User: An arginine sits on a loop beside an exposed strand in this target, an archaeal 6-pyruvoyl tetrahydropterin synthase family protein. How does a 65-residue minibinder meet that site?

Target sequence: MMRIEIDGEYSGIKFSASHFIPGHAKCGRLHGHSYTLHLVLYGEKAEDGMVMDFVDLKKALKKIVDEFDHRVLLPTRSKNVIIKKGPEVEVMVGGKRYVFPSDDVLLLNISQTSAEELSELILARLVKILDFPPNVRIVEVGLDEERGQTAWAKREVAD

Starting binder: GEKELEFAMELYILDEENPSGLLLAVYNVRVRLNGGEWTEYEIYQVVDSEEEAKEIFAKIIKEFQ

Predicted structure:
Amino acid sequence: MMRIEIDGEYSGIKFSASHFIPGHAKCGRLHGHSYTLHLVLYGEKAEDGMVMDFVDLKKALKKIVDEFDHRVLLPTRSKNVIIKKGPEVEVMVGGKRYVFPSDDVLLLNISQTSAEELSELILARLVKILDFPPNVRIVEVGLDEERGQTAWAKREVAD
Amino acid sequence: GEKELEFAMELYILDEENPSGLLLAVYNVRVRLNGGEWTEYEIYQVVDSEEEAKEIFAKIIKEFQ
Repeated sequence: MMRIEIDGEYSGIKFSASHFIPGHAKCGRLHGHSYTLHLVLYGEKAEDGMVMDFVDLKKALKKIVDEFDHRVLLPTRSKNVIIKKGPEVEVMVGGKRYVFPSDDVLLLNISQTSAEELSELILARLVKILDFPPNVRIVEVGLDEERGQTAWAKREVAD
Repeated sequence: GEKELEFAMELYILDEENPSGLLLAVYNVRVRLNGGEWTEYEIYQVVDSEEEAKEIFAKIIKEFQ
């Protein structure tokens, strides 16, 4: 079984986004990160001698980072967050109120905008975008909020 | 003068696979004043039960009256 990797730091697969973690001391305040996105595939070489084309993988990663880039990330499934989306997006959390232009916001179908949940979400998005061929067995997505800190999500995608 | 507020509301309860076992309530609201343009809202709130969602639905309606 072969392993191929796209290291987002060296490939420039990054996005800038803002968020908060309700109930956390400092991270409960609105703040931002320069996120770096990594991808690892395990599988067998196809007839063309590749596990999968790096160009196709990078294009899919770029689509995802473009969606997330320069957005305020909000979790629609958070028990601690009430989101009112209209001409503006109004957010109520822990007695605090935020109001954003609707175009500045990305609503995510997750419970927390942690690196763990974001990496799982991004992995799910990649599976839909790429429709991995049968020779690809395992897909891993890594997400850095800072250099040296990576949350990894893993999925078996064979068959 | 007198104001004439028009609104329409729908409640959707999503029972997708939530690890916590909680429900996601989505309230779709349309409002307009004096025959003007419609303003549309979606309100996302996690609830413990369908009954809680209906109670919140009723409270939202009162805010538009």

Expert: All structures and binding outcomes here are computed, not measured. The binder's third strand pairs with the target's strand, binder E42 and Y44 making backbone hydrogen bonds with target K85 and I83. Binder L24 and V46 rest against the arginine, target R77. Each step edits the running best, initially this starting binder.

User: What does Y44F+V46P do?

Expert: On the third strand, Y44 lies against target T76, I83 and L107, and V46 against target R77, S78 and K79. Predicted affinity falls, so the start is retained. The variant has no reliable placement. Proline may disrupt the strand, though losing the tyrosine hydroxyl could also matter.

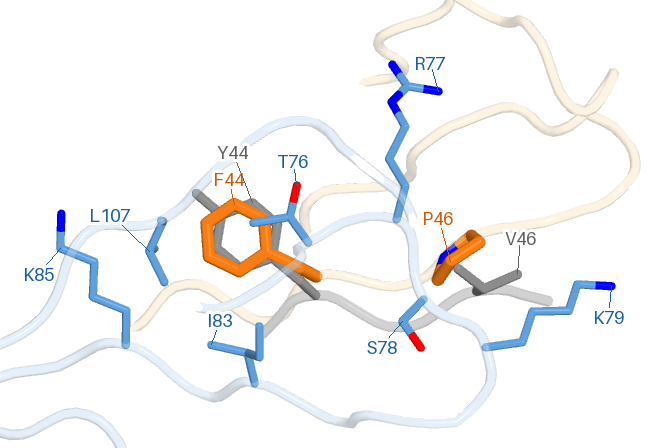
Y44F+V46P, with old side chains gray, new ones orange and target residues blue, including T76, R77, I83 and L107. Here and below, any dashes link polar atoms that lie close in one sampled model; some don't hold up in repeat predictions, and the text doesn't count them.

User: And L24A+D48Y?

Expert: L24, on the second strand, leans on target R77, while loop residue D48 grazes target K79. Predicted affinity is essentially unchanged, and neither edit is kept. A24 still meets the arginine and Y48 finds no lasting partner, so a small side chain may suffice at 24.

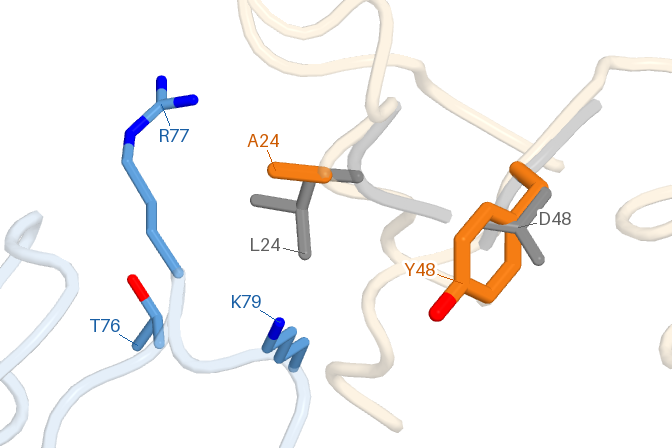
L24A+D48Y beside target T76, R77 and K79.

User: What about Y12L+L14P?

Expert: Y12, on the first strand, has no stable target contact, and L14, in the following loop, brushes target R77. The modelled interaction gets stronger, making this the running best. Both new residues only skim the arginine, so contacts explain little. Proline may favor a useful loop shape.

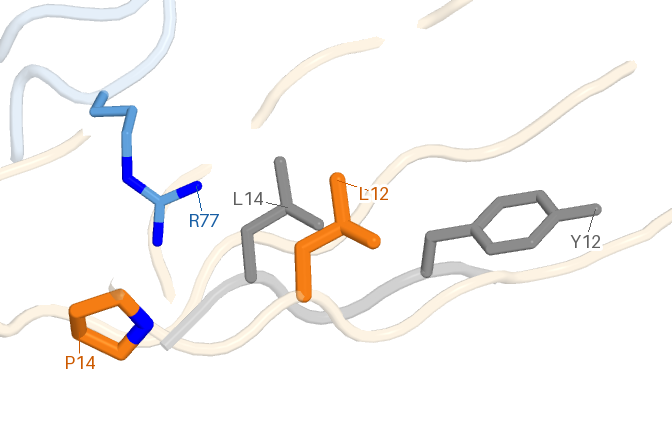
Y12L+L14P near target R77, with the old binder superimposed on the new pose.

User: How does E40G+D48E fare?

Expert: E40, on the third strand, lightly touches target K85, G86 and P87, and D48 now forms a salt bridge with target K79. Predicted affinity decreases, and the pair is dropped. G40 keeps its faint contacts, but E48 loses the bridge, binder T39 and Y41 leave target P87, and Y41 also leaves target G86. Glycine may loosen the strand, or the longer acid may misplace its charge.

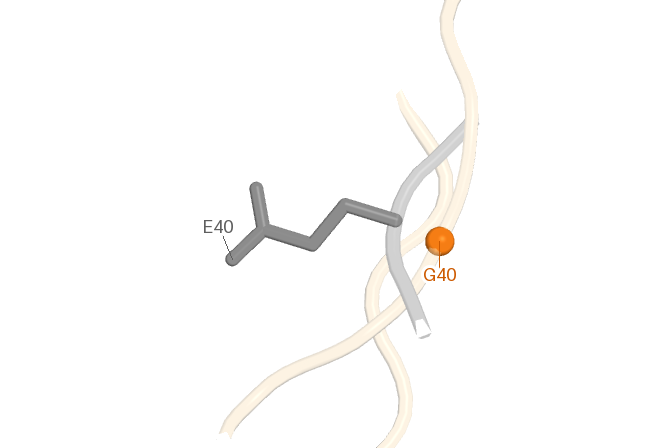
E40G, with no target residue near enough to draw.

User: What happens with I13E+E16D?

Expert: Both sit in the loop after the first strand, where I13 grazes target R77 and E16 has no regular partner. Predicted affinity rises, and both edits carry forward. The backbone of E13 hydrogen bonds to target R77, and D16 forms a salt bridge with target R155. Binder E17 also gains a bridge to target R125, while binder N18 and L24 settle against target I110 and T76, respectively. An acidic loop plausibly suits this basic surface, though neither edit can take sole credit.

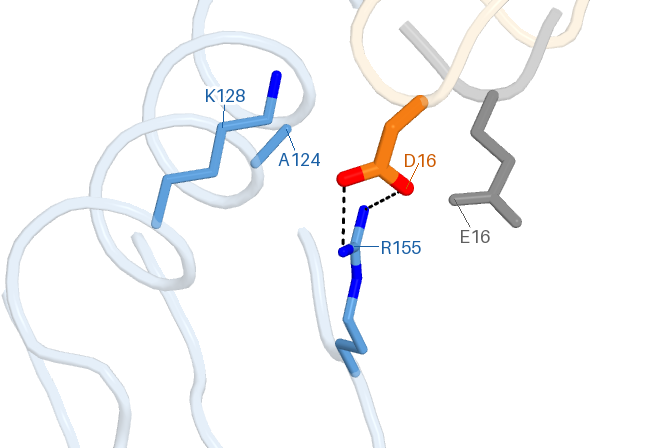
E16D with target A124, K128 and R155.

User: And E13W+L24Y?

Expert: E13 has that backbone bond to target R77, and L24 rests on target T76 and R77. The modelled interaction gets much weaker, so both edits are discarded. No dependable pose emerges. Two large aromatic rings may crowd the target's loop.

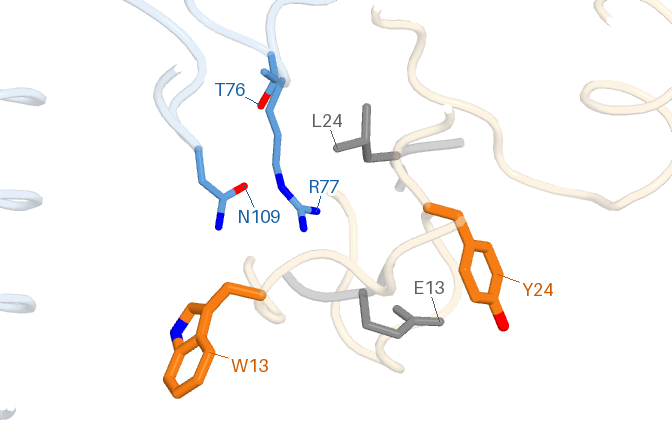
E13W+L24Y overlaid on the earlier pose, near target T76, R77 and N109.

User: What comes of T39A+I43Q?

Expert: Along the third strand, T39 sits against target P87 and I43 against target K84. Predicted affinity falls sharply, and the running best stands. The binder's position becomes uncertain. Both old residues are beta-branched, a shape that favors strands, so the edits may cost strand stability as well as packing.

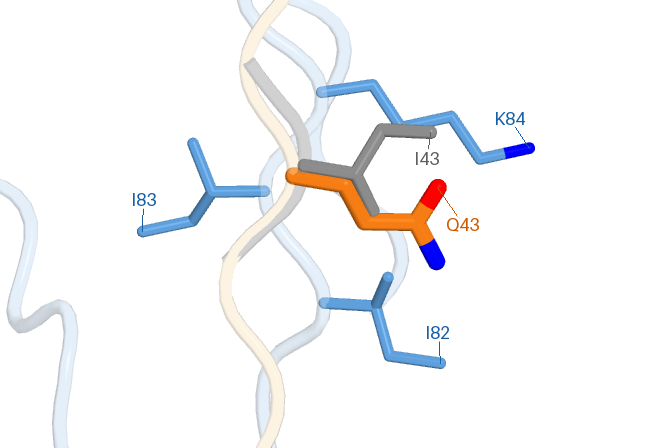
I43Q beside target I82, I83 and K84.

User: How about L12I+L22V?

Expert: In the running best, L12 and loop residue L22 both hydrogen bond to target R77 through their backbones. Predicted affinity decreases, so the leucines stay. I12 and V22 merely brush the arginine. Branching close to the main chain may shift it out of bonding position, at least in this combination.

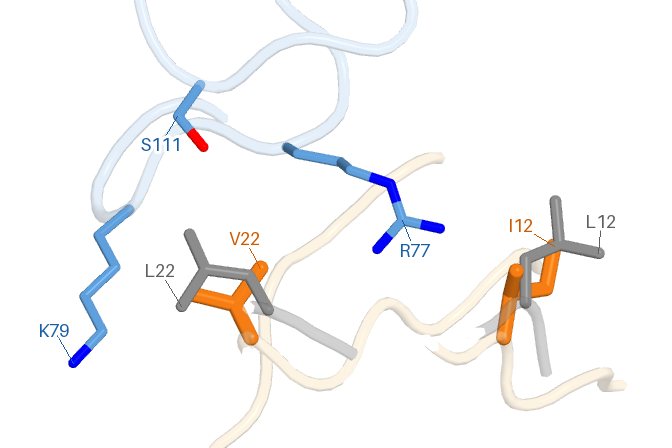
L12I+L22V near target R77, K79 and S111.

User: What does L24P+Y44L give?

Expert: L24 contacts target T76 and R77, and Y44 covers target T76, I83 and L107. There is a large fall in predicted affinity, and neither edit survives. L44 keeps its backbone pairing but loses target L107, and P24 loses target T76. Binder E42 gains a salt bridge with target K85, but binder N18 leaves target I110 and binder L22 loses its bond to target R77. Leucine probably lacks the ring's reach, and proline may distort the second strand.

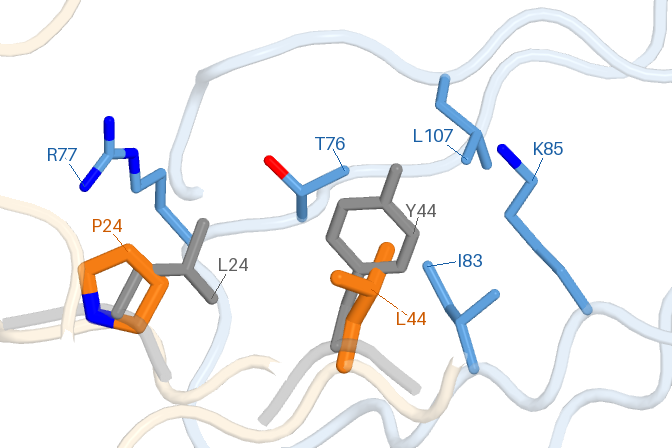
L24P+Y44L with target T76, R77, I83 and L107.

User: And I43M+F64R?

Expert: I43 lies along target K84, which F64 on the binder's helix just reaches. Predicted affinity decreases greatly, leaving the running best in place. M43 shifts to target I82, R64 makes no lasting contact, and binder Y41 loses target K84. The old hydrophobic group may cradle the lysine's carbon chain, whereas arginine could repel its charge.

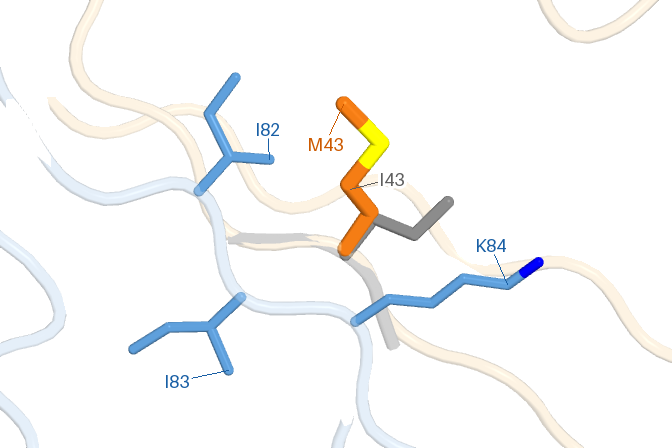
I43M next to target I82, I83 and K84.

User: What about D16Q+T39Y?

Expert: D16 pairs with target R155, and T39 rests on target P87. The modelled interaction gets far weaker, and the edits are set aside. Each new residue only grazes its partner, and binder L12 loses its bond to target R77. Neutral glutamine cannot form a salt bridge, and tyrosine may fit poorly against the proline. Either could contribute.

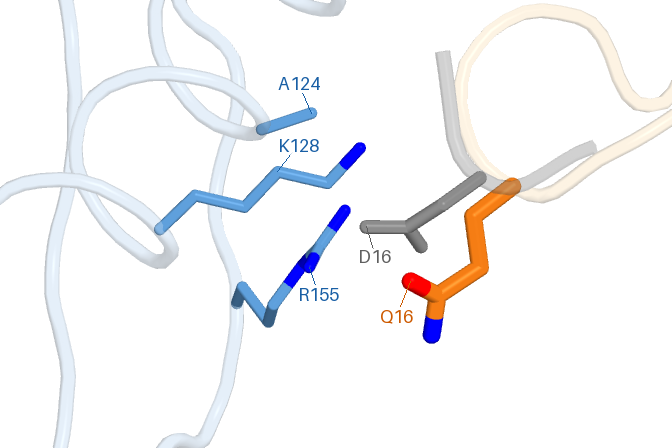
D16Q with target A124, K128 and R155.

User: How does L22I+E40Q turn out?

Expert: L22 bonds through its backbone to target R77, and E40 skims target K85, G86 and P87. Predicted affinity falls, so this pair is not kept. The same contacts persist and do not explain the result.

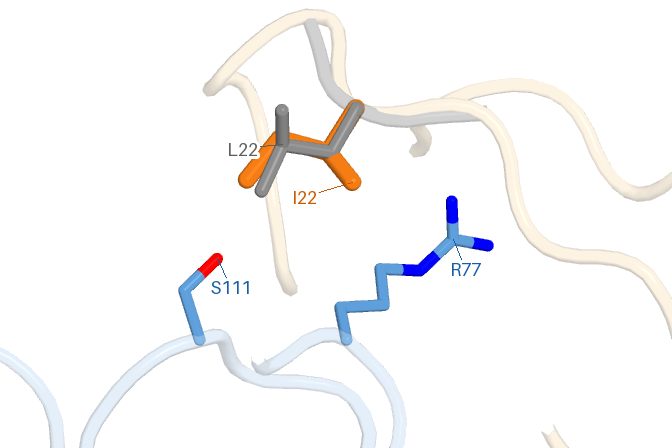
L22I near target R77 and S111.

User: And Y41N+I43D?

Expert: Y41, on the third strand, spreads over target K84, G86 and P87, and I43 also meets that lysine. Predicted affinity falls steeply, and both edits are dropped. The variant cannot be placed with confidence. Short polar side chains probably remove packing surface and support the strand less well.

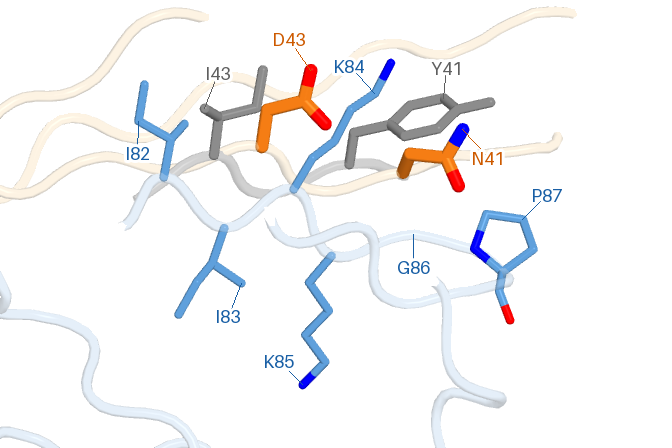
Y41N+I43D overlaid on the earlier pose, along target I82 through P87.

User: What does E13Q+L22W do?

Expert: The backbones of E13 and L22 both bond to target R77. The modelled interaction gets weaker, and the running best holds. Both bonds remain and W22 adds packing against target K79, but binder L12 loses its bond to the arginine. Removing a negative charge or adding bulk may unsettle the loop.

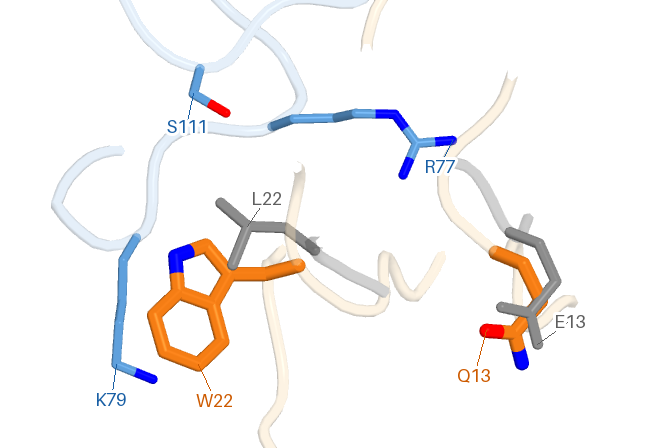
E13Q+L22W beside target R77, K79 and S111.

User: How about Y41D+Q45L?

Expert: Y41 covers target K84, G86 and P87, while Q45, further along the strand, meets target I82. Predicted affinity decreases sharply, so neither is adopted. L45 keeps its contact, and D41 still meets target K84, now with a salt bridge. However, D41 misses target G86 and P87, and binder T39 also loses that proline. A charge pair seems a poor substitute for the ring's broad surface.

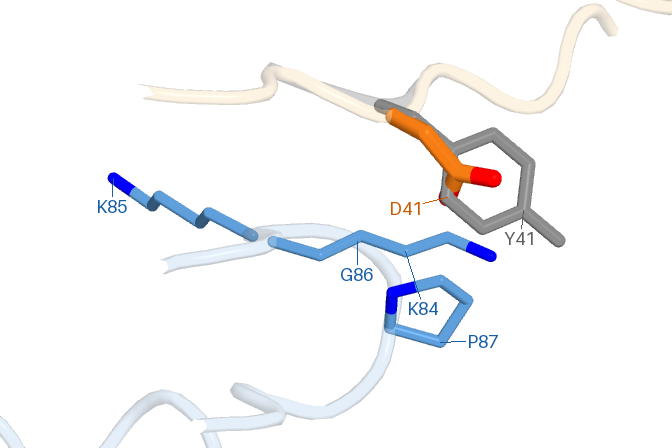
Y41D with target K84, K85, G86 and P87.

User: What happens with I43D+D48V?

Expert: I43 leans on target K84, and D48 now only brushes target K79. The modelled interaction gets much weaker, and the variant is discarded. It has no trustworthy pose. Every replacement of I43 accompanies a large predicted loss, suggesting that isoleucine's shape matters, although each comes with another edit.

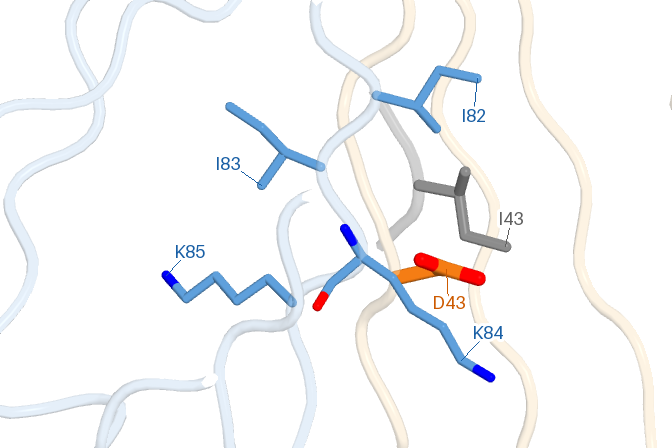
I43D overlaid on the earlier pose, by target I82, I83, K84 and K85.

User: And L22N+Y27F?

Expert: L22 offers its backbone to target R77, while Y27, on the second strand, has no consistent target contact. Predicted affinity increases, and this becomes the running best. N22 keeps the backbone bond, and its side chain adds a hydrogen bond to the arginine's own backbone, which leucine's cannot do. That is the likelier cause, though F27, still without a target partner, could act through the fold.

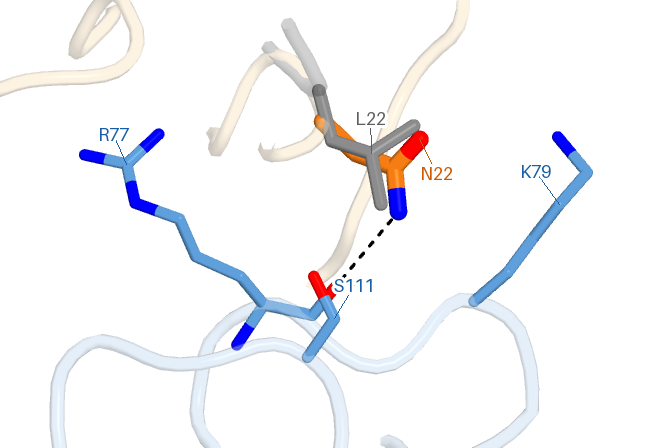
L22N near target R77, K79 and S111.

User: What comes of P14D+D48E?

Expert: P14 lightly touches target R77, as D48 does target K79. Predicted affinity falls, and the edits are left behind. D14 still grazes the arginine, while E48 has no stable contact. Binder E17 loses its bridge to target R125, and binder N18 its hydrogen bond to target S111. Proline may help hold the loop in place, though D48E appears in both this and an earlier predicted loss.

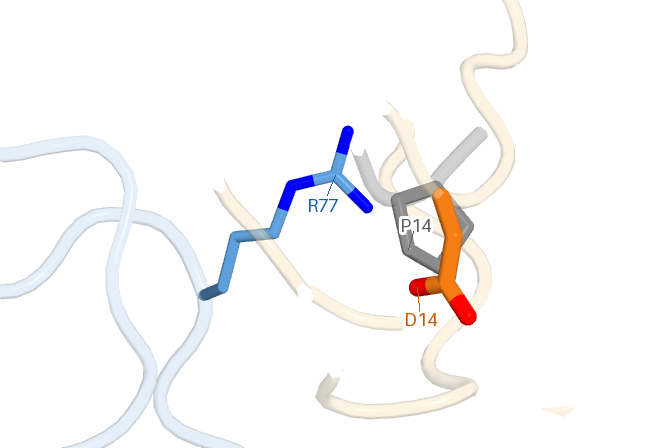
P14D beside target R77.

User: How does L12Y+D48P fare?

Expert: L12 bonds through its backbone to target R77, and D48 skims target K79. The modelled interaction gets weaker, so the running best remains. Y12 only brushes the arginine, and P48 has no lasting partner. Binder D15 gains a salt bridge with target R77, but binder N22 loses its bonds there and binder E17 its bridge to target R125. Tyrosine's bulk may rearrange the loop, although the proline's share is unknown.

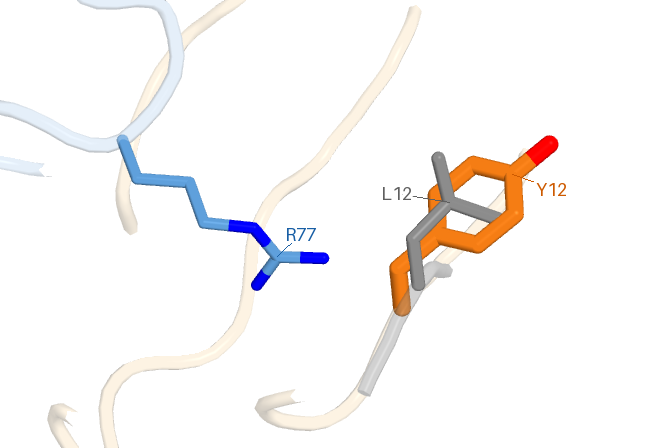
L12Y beside target R77.

User: Which design is best overall?

Expert: The one carrying Y12L+I13E+L14P+E16D+L22N+Y27F, whose predicted affinity is far above that of the start and whose interface is modelled with confidence.

Final binder: GEKELEFAMELLEPDDENPSGNLLAVFNVRVRLNGGEWTEYEIYQVVDSEEEAKEIFAKIIKEFQ

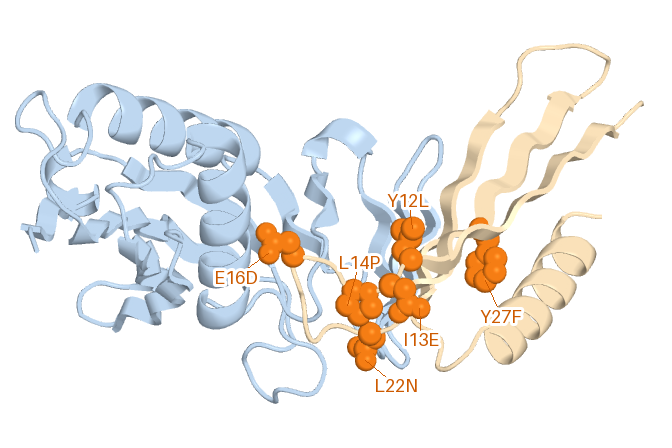
The whole final complex, with the target pale blue, the binder pale orange and side chains that differ from the start as orange spheres.

User: What does this target want from a binder?

Expert: The predictions favor two things, with individual preferences inferred because the edits come in pairs. One is a strand whose backbone pairs with target I83 and K85. On it, compact T39 meets target P87, aromatic Y41 covers target K84, G86 and P87, and branched, hydrophobic I43 lies along target K84. Binder Y44 reaches target T76, I83 and L107, and binder V46 rests on the target's R77 loop.

The other is a well-shaped acidic loop. Binder positions 12, 13 and 22 offer their backbones to target R77, with leucine favored at 12, proline at 14 and a hydrogen-bonding asparagine at 22. Binder D16 and E17 pair with target R155 and R125, while binder N18 meets target I110 and S111.

The predictions argue against proline or glycine in the binder's contacting strands, short polar residues at 41 or 43, removing the charge at 16, and crowding target R77 with large aromatics. They also disfavor gaining a salt bridge at the cost of existing packing or hydrogen bonds.